The starting design is a 63-residue minibinder with three helices, set against a CoA-binding domain-containing protein from Pseudomonadota. All structures here are models, and every effect on binding is a computed estimate that no experiment has checked.

Target sequence: MRTITQILRDSKIIAIVGMSNKEDRASNEVGAYLQHNGYRILPVNPSYAGQTIHGETVYASLQEAADAIAGSGQRIDIVDCFRKSEDIGPIARDAIAVRASCLWMQLDIENQAAADLARAAGLDVVMNHCIKIEHRSLEG

Starting binder sequence: MKVKNMSKEELRKLIEEYFERENAEEVSPRAYEVYKELLVEGYLRRLRRNPEKYRKKLEDYFF

Predicted structure:
Amino acid sequence: MRTITQILRDSKIIAIVGMSNKEDRASNEVGAYLQHNGYRILPVNPSYAGQTIHGETVYASLQEAADAIAGSGQRIDIVDCFRKSEDIGPIARDAIAVRASCLWMQLDIENQAAADLARAAGLDVVMNHCIKIEHRSLEG
Amino acid sequence: MKVKNMSKEELRKLIEEYFERENAEEVSPRAYEVYKELLVEGYLRRLRRNPEKYRKKLEDYFF
Repeated sequence: MRTITQILRDSKIIAIVGMSNKEDRASNEVGAYLQHNGYRILPVNPSYAGQTIHGETVYASLQEAADAIAGSGQRIDIVDCFRKSEDIGPIARDAIAVRASCLWMQLDIENQAAADLARAAGLDVVMNHCIKIEHRSLEG
Repeated sequence: MKVKNMSKEELRKLIEEYFERENAEEVSPRAYEVYKELLVEGYLRRLRRNPEKYRKKLEDYFF
């Protein structure tokens, strides 16, 4: 399993599940930060599907996001979850199905069963960490 | 009450309250205590770049 530093340095494409279209929400701020720092973000939220956030199409599902980049030979590196701990199970299964490299659960989001399932399928798993905070710590 | 007349401490507390209300249903209180610094820093950055817009946003929200 890779370290958080390795995951962040190796990754290019981050799907953000549960991303809000409101600039003042944590999920939106984290998305803006990642995009500013060279990651391609893929917003996933069925409530906002078809809208645009930070210039990116919002997908209804992780599978649709993965399909959108598959034609260019790209894959989702990190599935970054802004959903309740009890709702991570379906997201973990979707991350496995699209062959993402990492399942990332944001602050105060932990689901051991989902983590075990994803790890058994070969994904790295991060729980209870803010990806923006971890990325900022790469520089100091 | 005018936002431009607030001390830095008063302004920061107002921005913290704004974000607490805006994020209450998306993140746990414990997660918010960590996200708070990041959100407030972002708002202060936007406020410095566009004071009229972001002062008005707080004024419309609270007053």

The binder's first helix lies along a charged target loop, where its Tyr18, Phe19, Glu22, Asn23 and Glu26 meet target Asp24 and Arg25. Binder Ser28 and Arg30 reach target Asp108. The second helix rests Ala31, Val34 and Tyr35 against target Leu107, then continues through Leu38 and Leu39 to salt bridges made by Glu41, Arg45 and Arg46. From the third helix, Lys57 reaches back to the charged loop.

Each round makes one replacement in the template, the best design so far.

## Round 1: position 41

Lysine goes in place of binder Glu41, which forms a salt bridge from the second helix to target Arg136. Once this replacement is made, the predicted interaction is severely undermined. The variant has no reliable placement on the target. Two positive side chains would face each other here, so repulsion is a plausible cause.

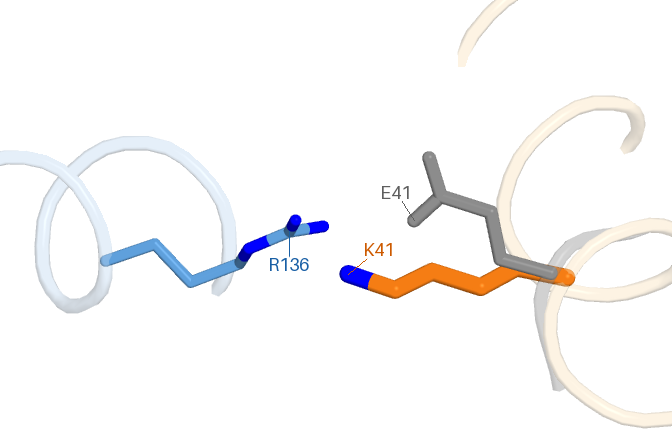
Lysine (orange) in place of binder Glu41 (gray), laid onto the template's pose, with target Arg136 in blue. Only one of the repeated predictions is pictured each time, with dashes for its possible hydrogen bonds; the text goes by what most predictions agree on, which may be fewer bonds.

## Round 2: position 41

Glycine in place of binder Glu41 removes the side chain that pairs with target Arg136. The glycine variant is expected to bind much worse. Again the model settles on no dependable arrangement. Repulsion cannot explain both results, so the lost salt bridge probably matters, and glycine may also loosen the helix.

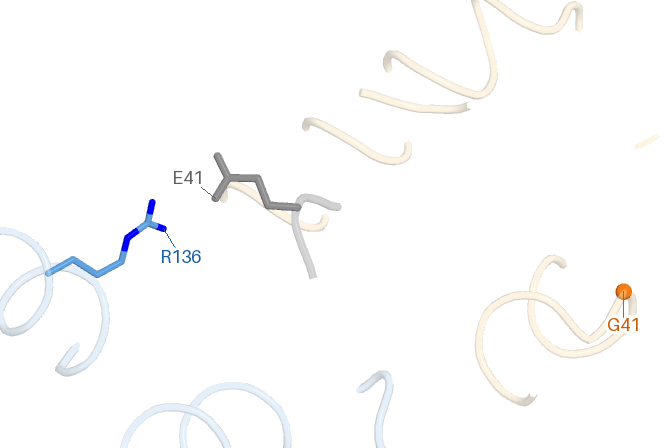
Glycine in place of binder Glu41, laid onto the template's pose beside target Arg136.

## Round 3: position 57

Tyrosine goes in place of binder Lys57, the third-helix residue that pairs with target Glu23 and Asp24. Computed binding strength for the tyrosine variant seems far lower than for the template. Its position on the target is too uncertain to read contacts from. A neutral ring presumably cannot stand in for a positive charge beside these carboxylates.

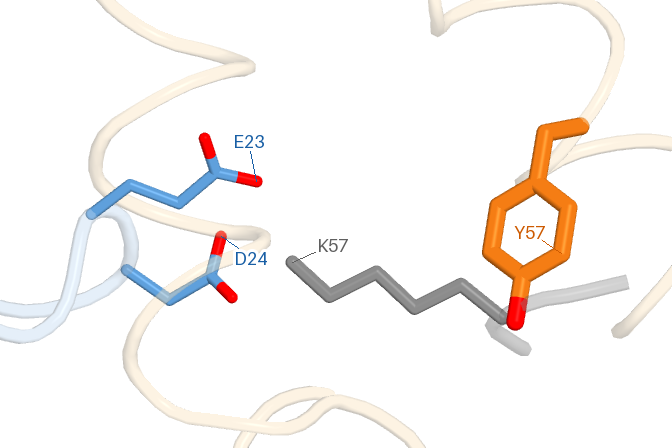
Tyrosine in place of binder Lys57, overlaid on the template's pose with target Glu23 and Asp24.

## Round 4: position 46

Binder Arg46, on the second helix, forms salt bridges with target Asp24 and Glu29. It would seem that tyrosine in place of Arg46 leaves predicted affinity much lower. No trustworthy complex emerges. The likely reason is that the same acidic patch again loses a positive partner.

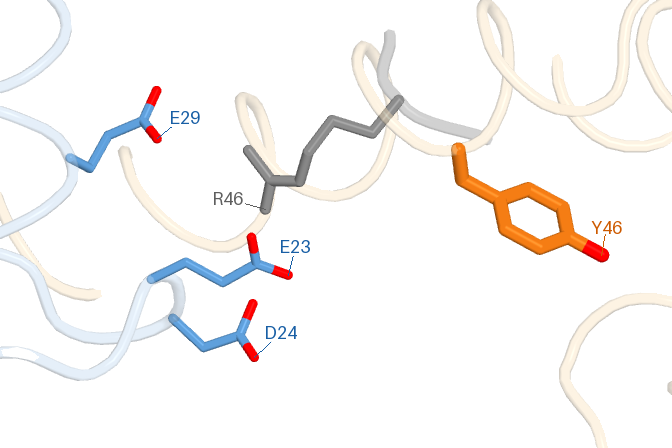
Tyrosine in place of binder Arg46, overlaid on the template's pose with target Glu23, Asp24 and Glu29.

## Round 5: position 43

Phenylalanine goes in place of binder Tyr43, a second-helix residue that only grazes target Asp24. Introduced into the template, it produces a gain in modelled binding. The new ring has no lasting contact with the target, and binder Arg45 loses its salt bridge to target Glu29, so the contacts do not explain the gain. Shedding the hydroxyl may suit the binder's own packing. Phe43 is carried forward.

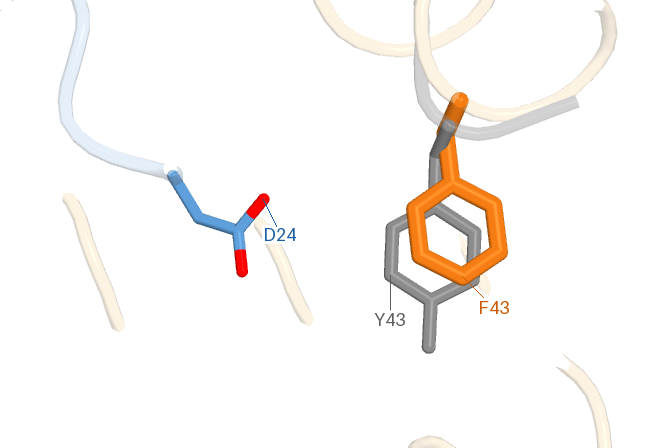
Phenylalanine in place of binder Tyr43, with target Asp24.

## Round 6: position 25

Aspartate goes in place of binder Glu25, which brushes target Arg25 from the first helix. With this replacement, the predicted interaction is weakened. The shorter acid forms a salt bridge with that arginine, while binder Tyr35 loses its packing against target Phe82. The new pairing may come at the cost of fit elsewhere.

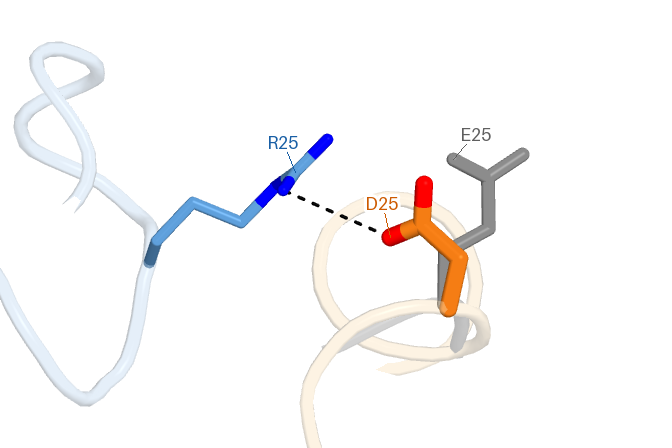
Aspartate in place of binder Glu25, with target Arg25.

## Round 7: position 22

Arginine goes in place of binder Glu22, whose backbone hydrogen-bonds to target Arg25. The arginine variant is predicted to bind far worse. It gains a salt bridge to target Asp24 but brings its positive charge close to target Arg25. Neighboring binder Asn23 loses its packing on that arginine and its hydrogen bonds to the target backbone at Asp24 and Ala26. Repulsion probably unseats this stretch of the first helix.

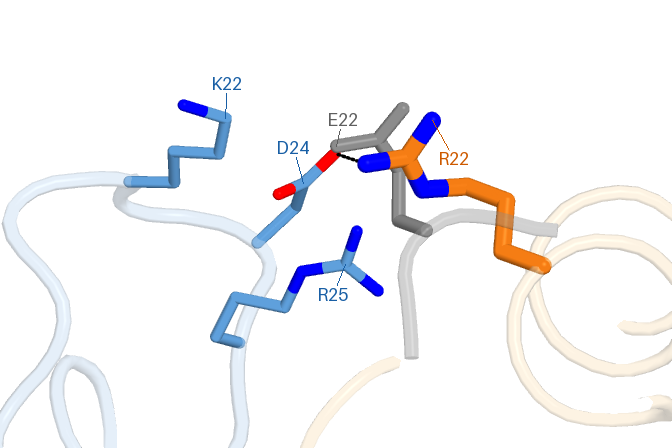
Arginine in place of binder Glu22, with target Lys22, Asp24 and Arg25.

## Round 8: position 38

Methionine goes in place of binder Leu38, which sits against target Lys132, Ile133 and Arg136. Modelled binding strength for the methionine variant seems higher than for the template. Met38 touches target Glu29, Lys132 and Ile133. Binder Tyr35 gains a hydrogen bond to the backbone of target Leu107, and binder Arg45 recovers target Glu29, although some first-helix hydrogen bonds lapse. A flexible, unbranched side chain may let the second helix settle better. Met38 joins the template.

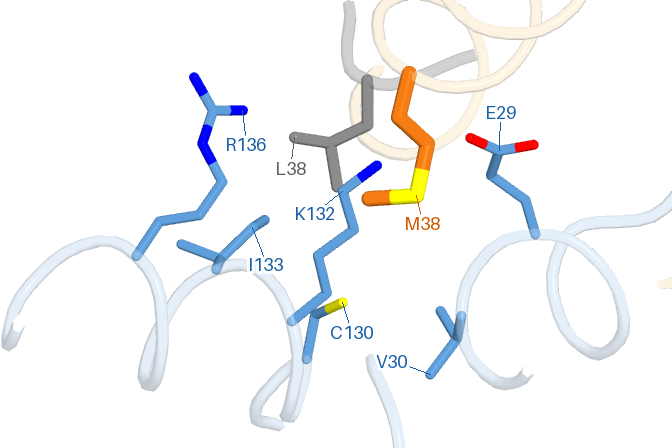
Methionine in place of binder Leu38, with target Glu29, Val30, Cys130, Lys132, Ile133 and Arg136.

## Round 9: position 43

Binder Phe43 now makes only glancing contact with target Asp24. Glutamine in place of Phe43 would seem to leave computed affinity far lower. Glutamine touches that aspartate just as lightly, but packing is lost elsewhere, including binder Met38 on target Ile133 and binder Tyr54 on target Glu23. Phenylalanine outranks both tyrosine and glutamine, which suggests that a nonpolar side chain here supports the arrangement of the helices.

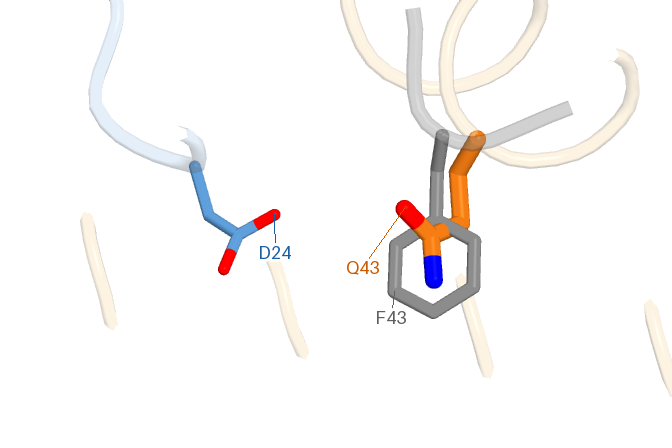
Glutamine in place of binder Phe43, with target Asp24.

## Round 10: position 19

Leucine goes in place of binder Phe19, which leans on target Asp24 from the first helix. In the template, this replacement produces a large predicted gain in binding. Leucine keeps the contact, binder Glu22 gains packing and a backbone hydrogen bond with target Arg25, and binder Asn23 regains the backbone of target Ala26. Removing the bulky ring plausibly lets the helix fit the loop more closely. Leu19 is carried forward.

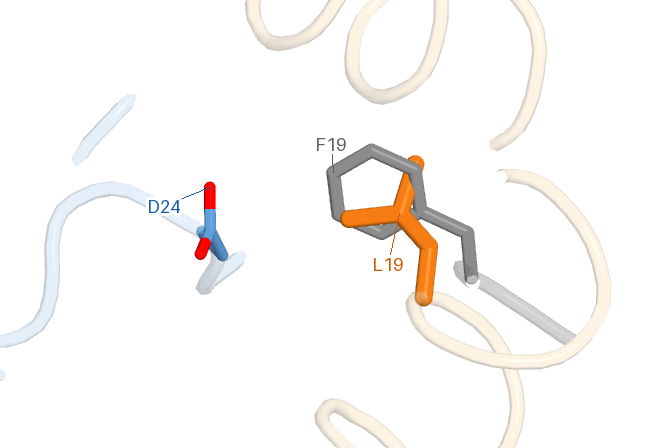
Leucine in place of binder Phe19, with target Asp24.

## Round 11: position 19

Serine goes in place of binder Leu19, which rests on target Asp24. Once it is in, the modelled interaction is preserved at about the template's level. Serine makes no consistent target contact, and binder Arg46 loses a salt bridge to target Glu23. Leucine's advantage over phenylalanine therefore seems to come from reduced bulk more than from its own contact. The template keeps Leu19.

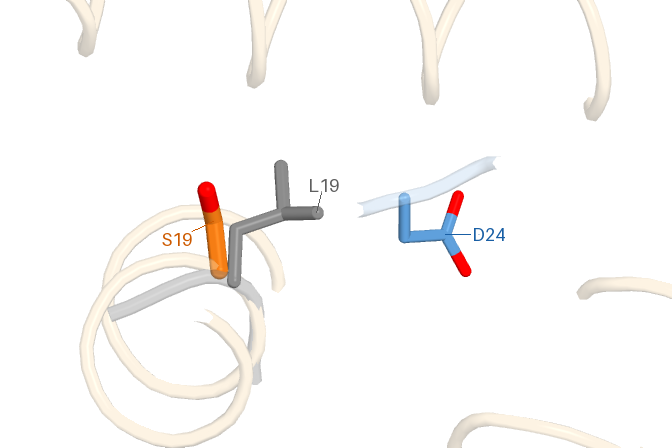
Serine in place of binder Leu19, with target Asp24.

## Round 12: position 46

Tryptophan goes in place of binder Arg46, which now pairs with target Glu23, Asp24 and Glu29 and hydrogen-bonds to the backbone of that Glu23. The tryptophan variant is expected to bind worse. Its ring lies against target Glu23 and Asp24, but the salt bridges and hydrogen bond are gone. As with tyrosine, aromatic bulk appears a poor substitute for charge.

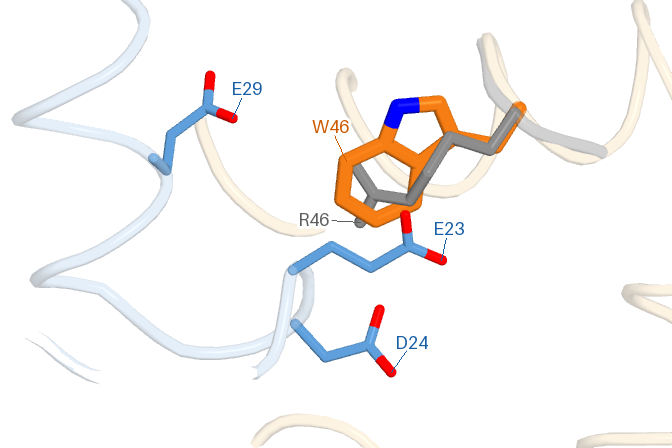
Tryptophan in place of binder Arg46, with target Glu23, Asp24 and Glu29.

## Round 13: position 31

Isoleucine goes in place of binder Ala31, which meets target Leu107 early in the second helix. Predicted binding strength for this variant is lower than for the template. Isoleucine reaches target Ala26 and Phe82 instead. Some new packing appears nearby, but binder Val34 leaves target Leu107 and binder Tyr35 loses its hydrogen bond to target Gln106. The branched side chain probably wedges the helix out of position.

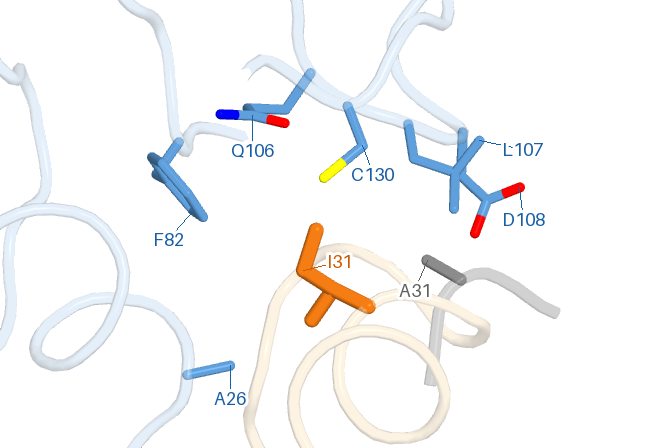
Isoleucine in place of binder Ala31, with target Ala26, Phe82, Gln106, Leu107, Asp108 and Cys130.

## Round 14: position 57

Tyrosine in place of binder Lys57 returns on the current template, where the lysine still pairs with target Glu23 and Asp24. It would seem to leave modelled affinity lower. The ring only skims target Asp24, and a new salt bridge from binder Glu22 to target Lys22 apparently does not compensate. Both templates point to a preference for positive charge here.

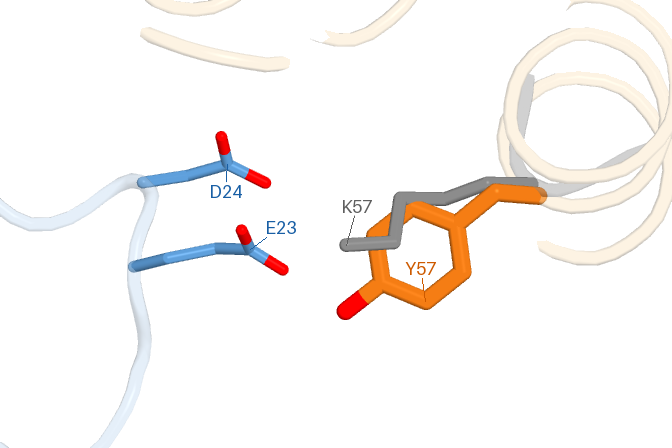
Tyrosine in place of binder Lys57, with target Glu23 and Asp24.

## Round 15: position 30

Threonine goes in place of binder Arg30, which lies against target Asp108 near the start of the second helix. Introduced into the template, it produces essentially no net change in predicted binding. Threonine hardly reaches the aspartate, suggesting that the arginine's contact adds little. Arg30 stays.

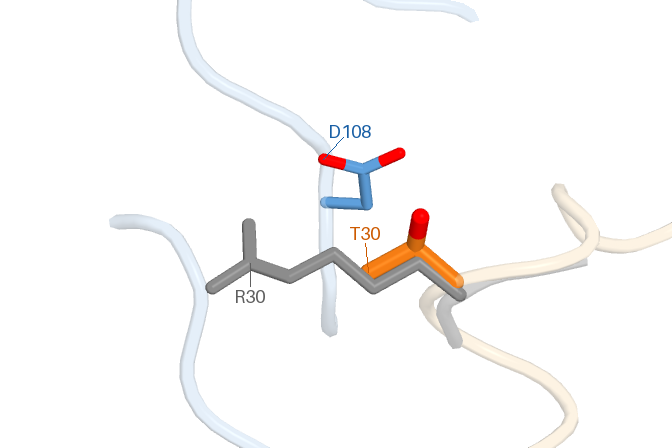
Threonine in place of binder Arg30, with target Asp108.

## Round 16: position 23

Glutamine goes in place of binder Asn23, which touches target Arg25 and hydrogen-bonds to the target backbone at Asp24 and Ala26. Once this replacement is made, the computed interaction is greatly weakened. Glutamine keeps those contacts, but binder Glu22 and Glu25 stop packing against target Arg25, and binder Glu26 loses its hydrogen bond to the backbone of target Ala26. The extra methylene likely pushes the neighbors away from the loop.

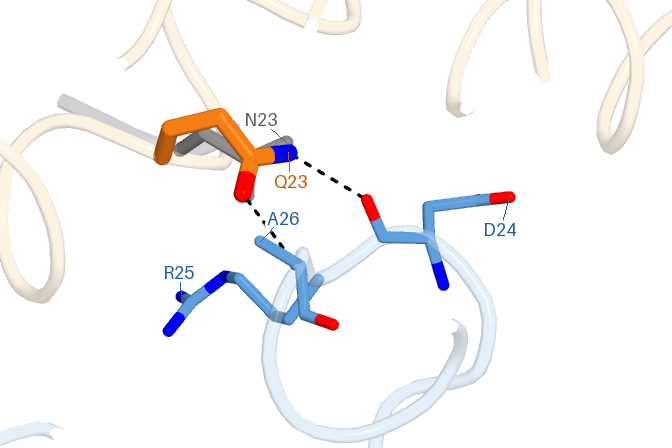
Glutamine in place of binder Asn23, with target Asp24, Arg25 and Ala26.

## Round 17: position 22

Aspartate goes in place of binder Glu22, which holds target Arg25 through packing, a salt bridge and a backbone hydrogen bond. The aspartate variant is predicted to bind about equally. It retains these contacts, though it sits near the like charge of target Asp24, and binder Glu25 and Glu26 lose some hold on the arginine. Charge seems to matter more than length here. Glu22 remains.

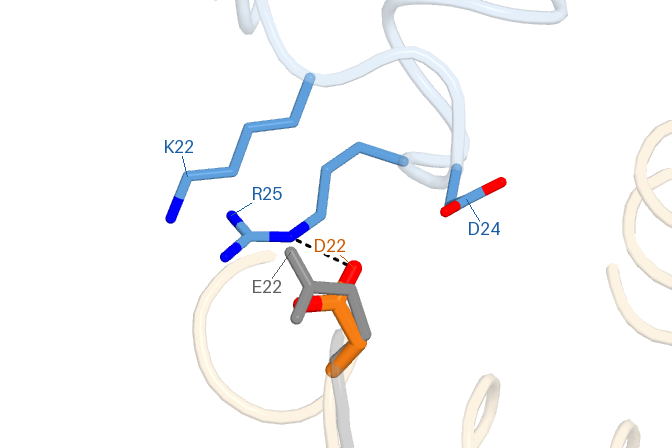
Aspartate in place of binder Glu22, with target Lys22, Asp24 and Arg25.

## Round 18: position 18

Binder Tyr18, on the first helix, rests against target Asp24 and hydrogen-bonds to it. Phenylalanine in place of Tyr18 would seem to leave computed affinity about where it was. The ring contact survives, while the hydrogen bond goes, as does the packing of binder Glu22 on target Arg25. The hydroxyl appears dispensable, perhaps because water can satisfy the aspartate. The template keeps Tyr18.

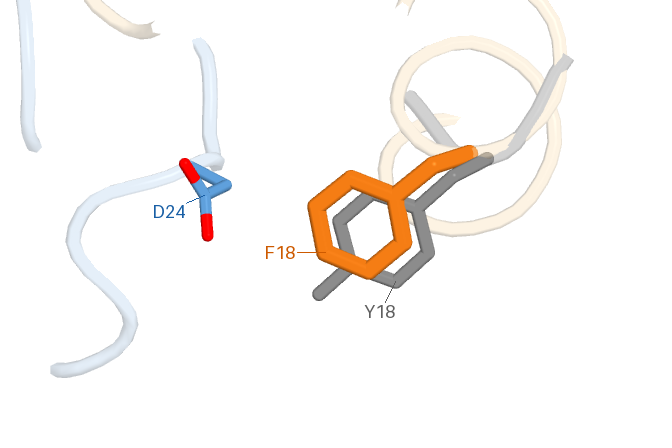
Phenylalanine in place of binder Tyr18, with target Asp24.

## Round 19: position 54

Asparagine goes in place of binder Tyr54, a third-helix residue that lies against target Glu23 and hydrogen-bonds to it. Predicted binding strength for this variant seems level with the template. Asparagine scarcely reaches the glutamate, but binder Lys53 forms a salt bridge with it, which may offset the loss. Tyr54 is retained.

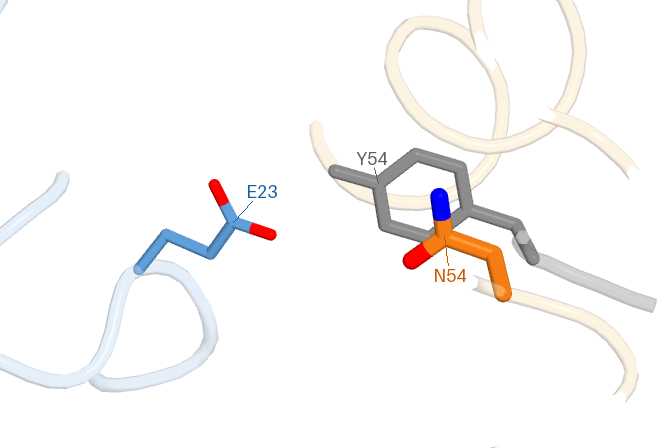
Asparagine in place of binder Tyr54, with target Glu23.

## The resulting design

The best design of the series has leucine in place of Phe19, methionine in place of Leu38 and phenylalanine in place of Tyr43. It is predicted to bind far better than the start, and its interface is modelled with confidence.

Final binder sequence: MKVKNMSKEELRKLIEEYLERENAEEVSPRAYEVYKEMLVEGFLRRLRRNPEKYRKKLEDYFF

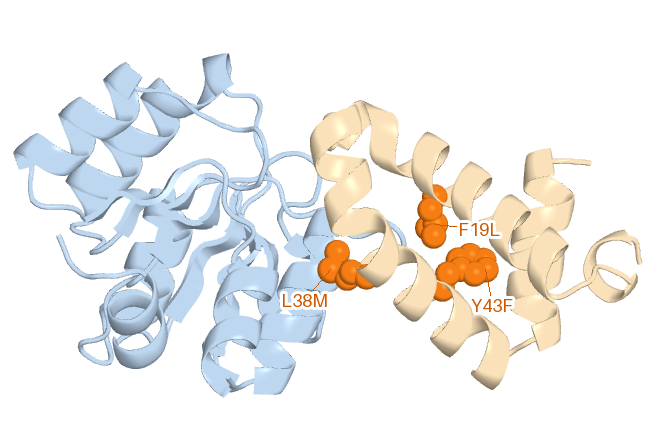
The whole final complex, with the target in pale blue, the binder in pale orange and the side chains that differ from the start as orange spheres.

The predictions favor a binder that complements the target's charges. Positive side chains at binder positions 46 and 57 serve the acidic patch of target Glu23, Asp24 and Glu29, and either acid at binder position 22 suits target Arg25. Binder Asn23 has the length to meet the loop's backbone while its neighbors stay in contact. Glutamate is favored at binder position 41, although that evidence comes from the starting design, and its salt bridge to target Arg136 is not among the final contacts.

For packing, the models favor a small residue at binder position 31, beside target Leu107, with binder Val34 and Tyr35 left in place on that surface. They prefer methionine at binder position 38, phenylalanine at 43, and leucine or serine over phenylalanine at 19. Binder positions 18, 30 and 54 each tolerate the one replacement tried.

The binder changes predicted to cost affinity are aromatics in place of the positive charges at 46 and 57, a positive charge at 22 or 41, glycine at 41, extra length at 23, a shorter acid at 25, branched bulk at 31 and a polar side chain at 43.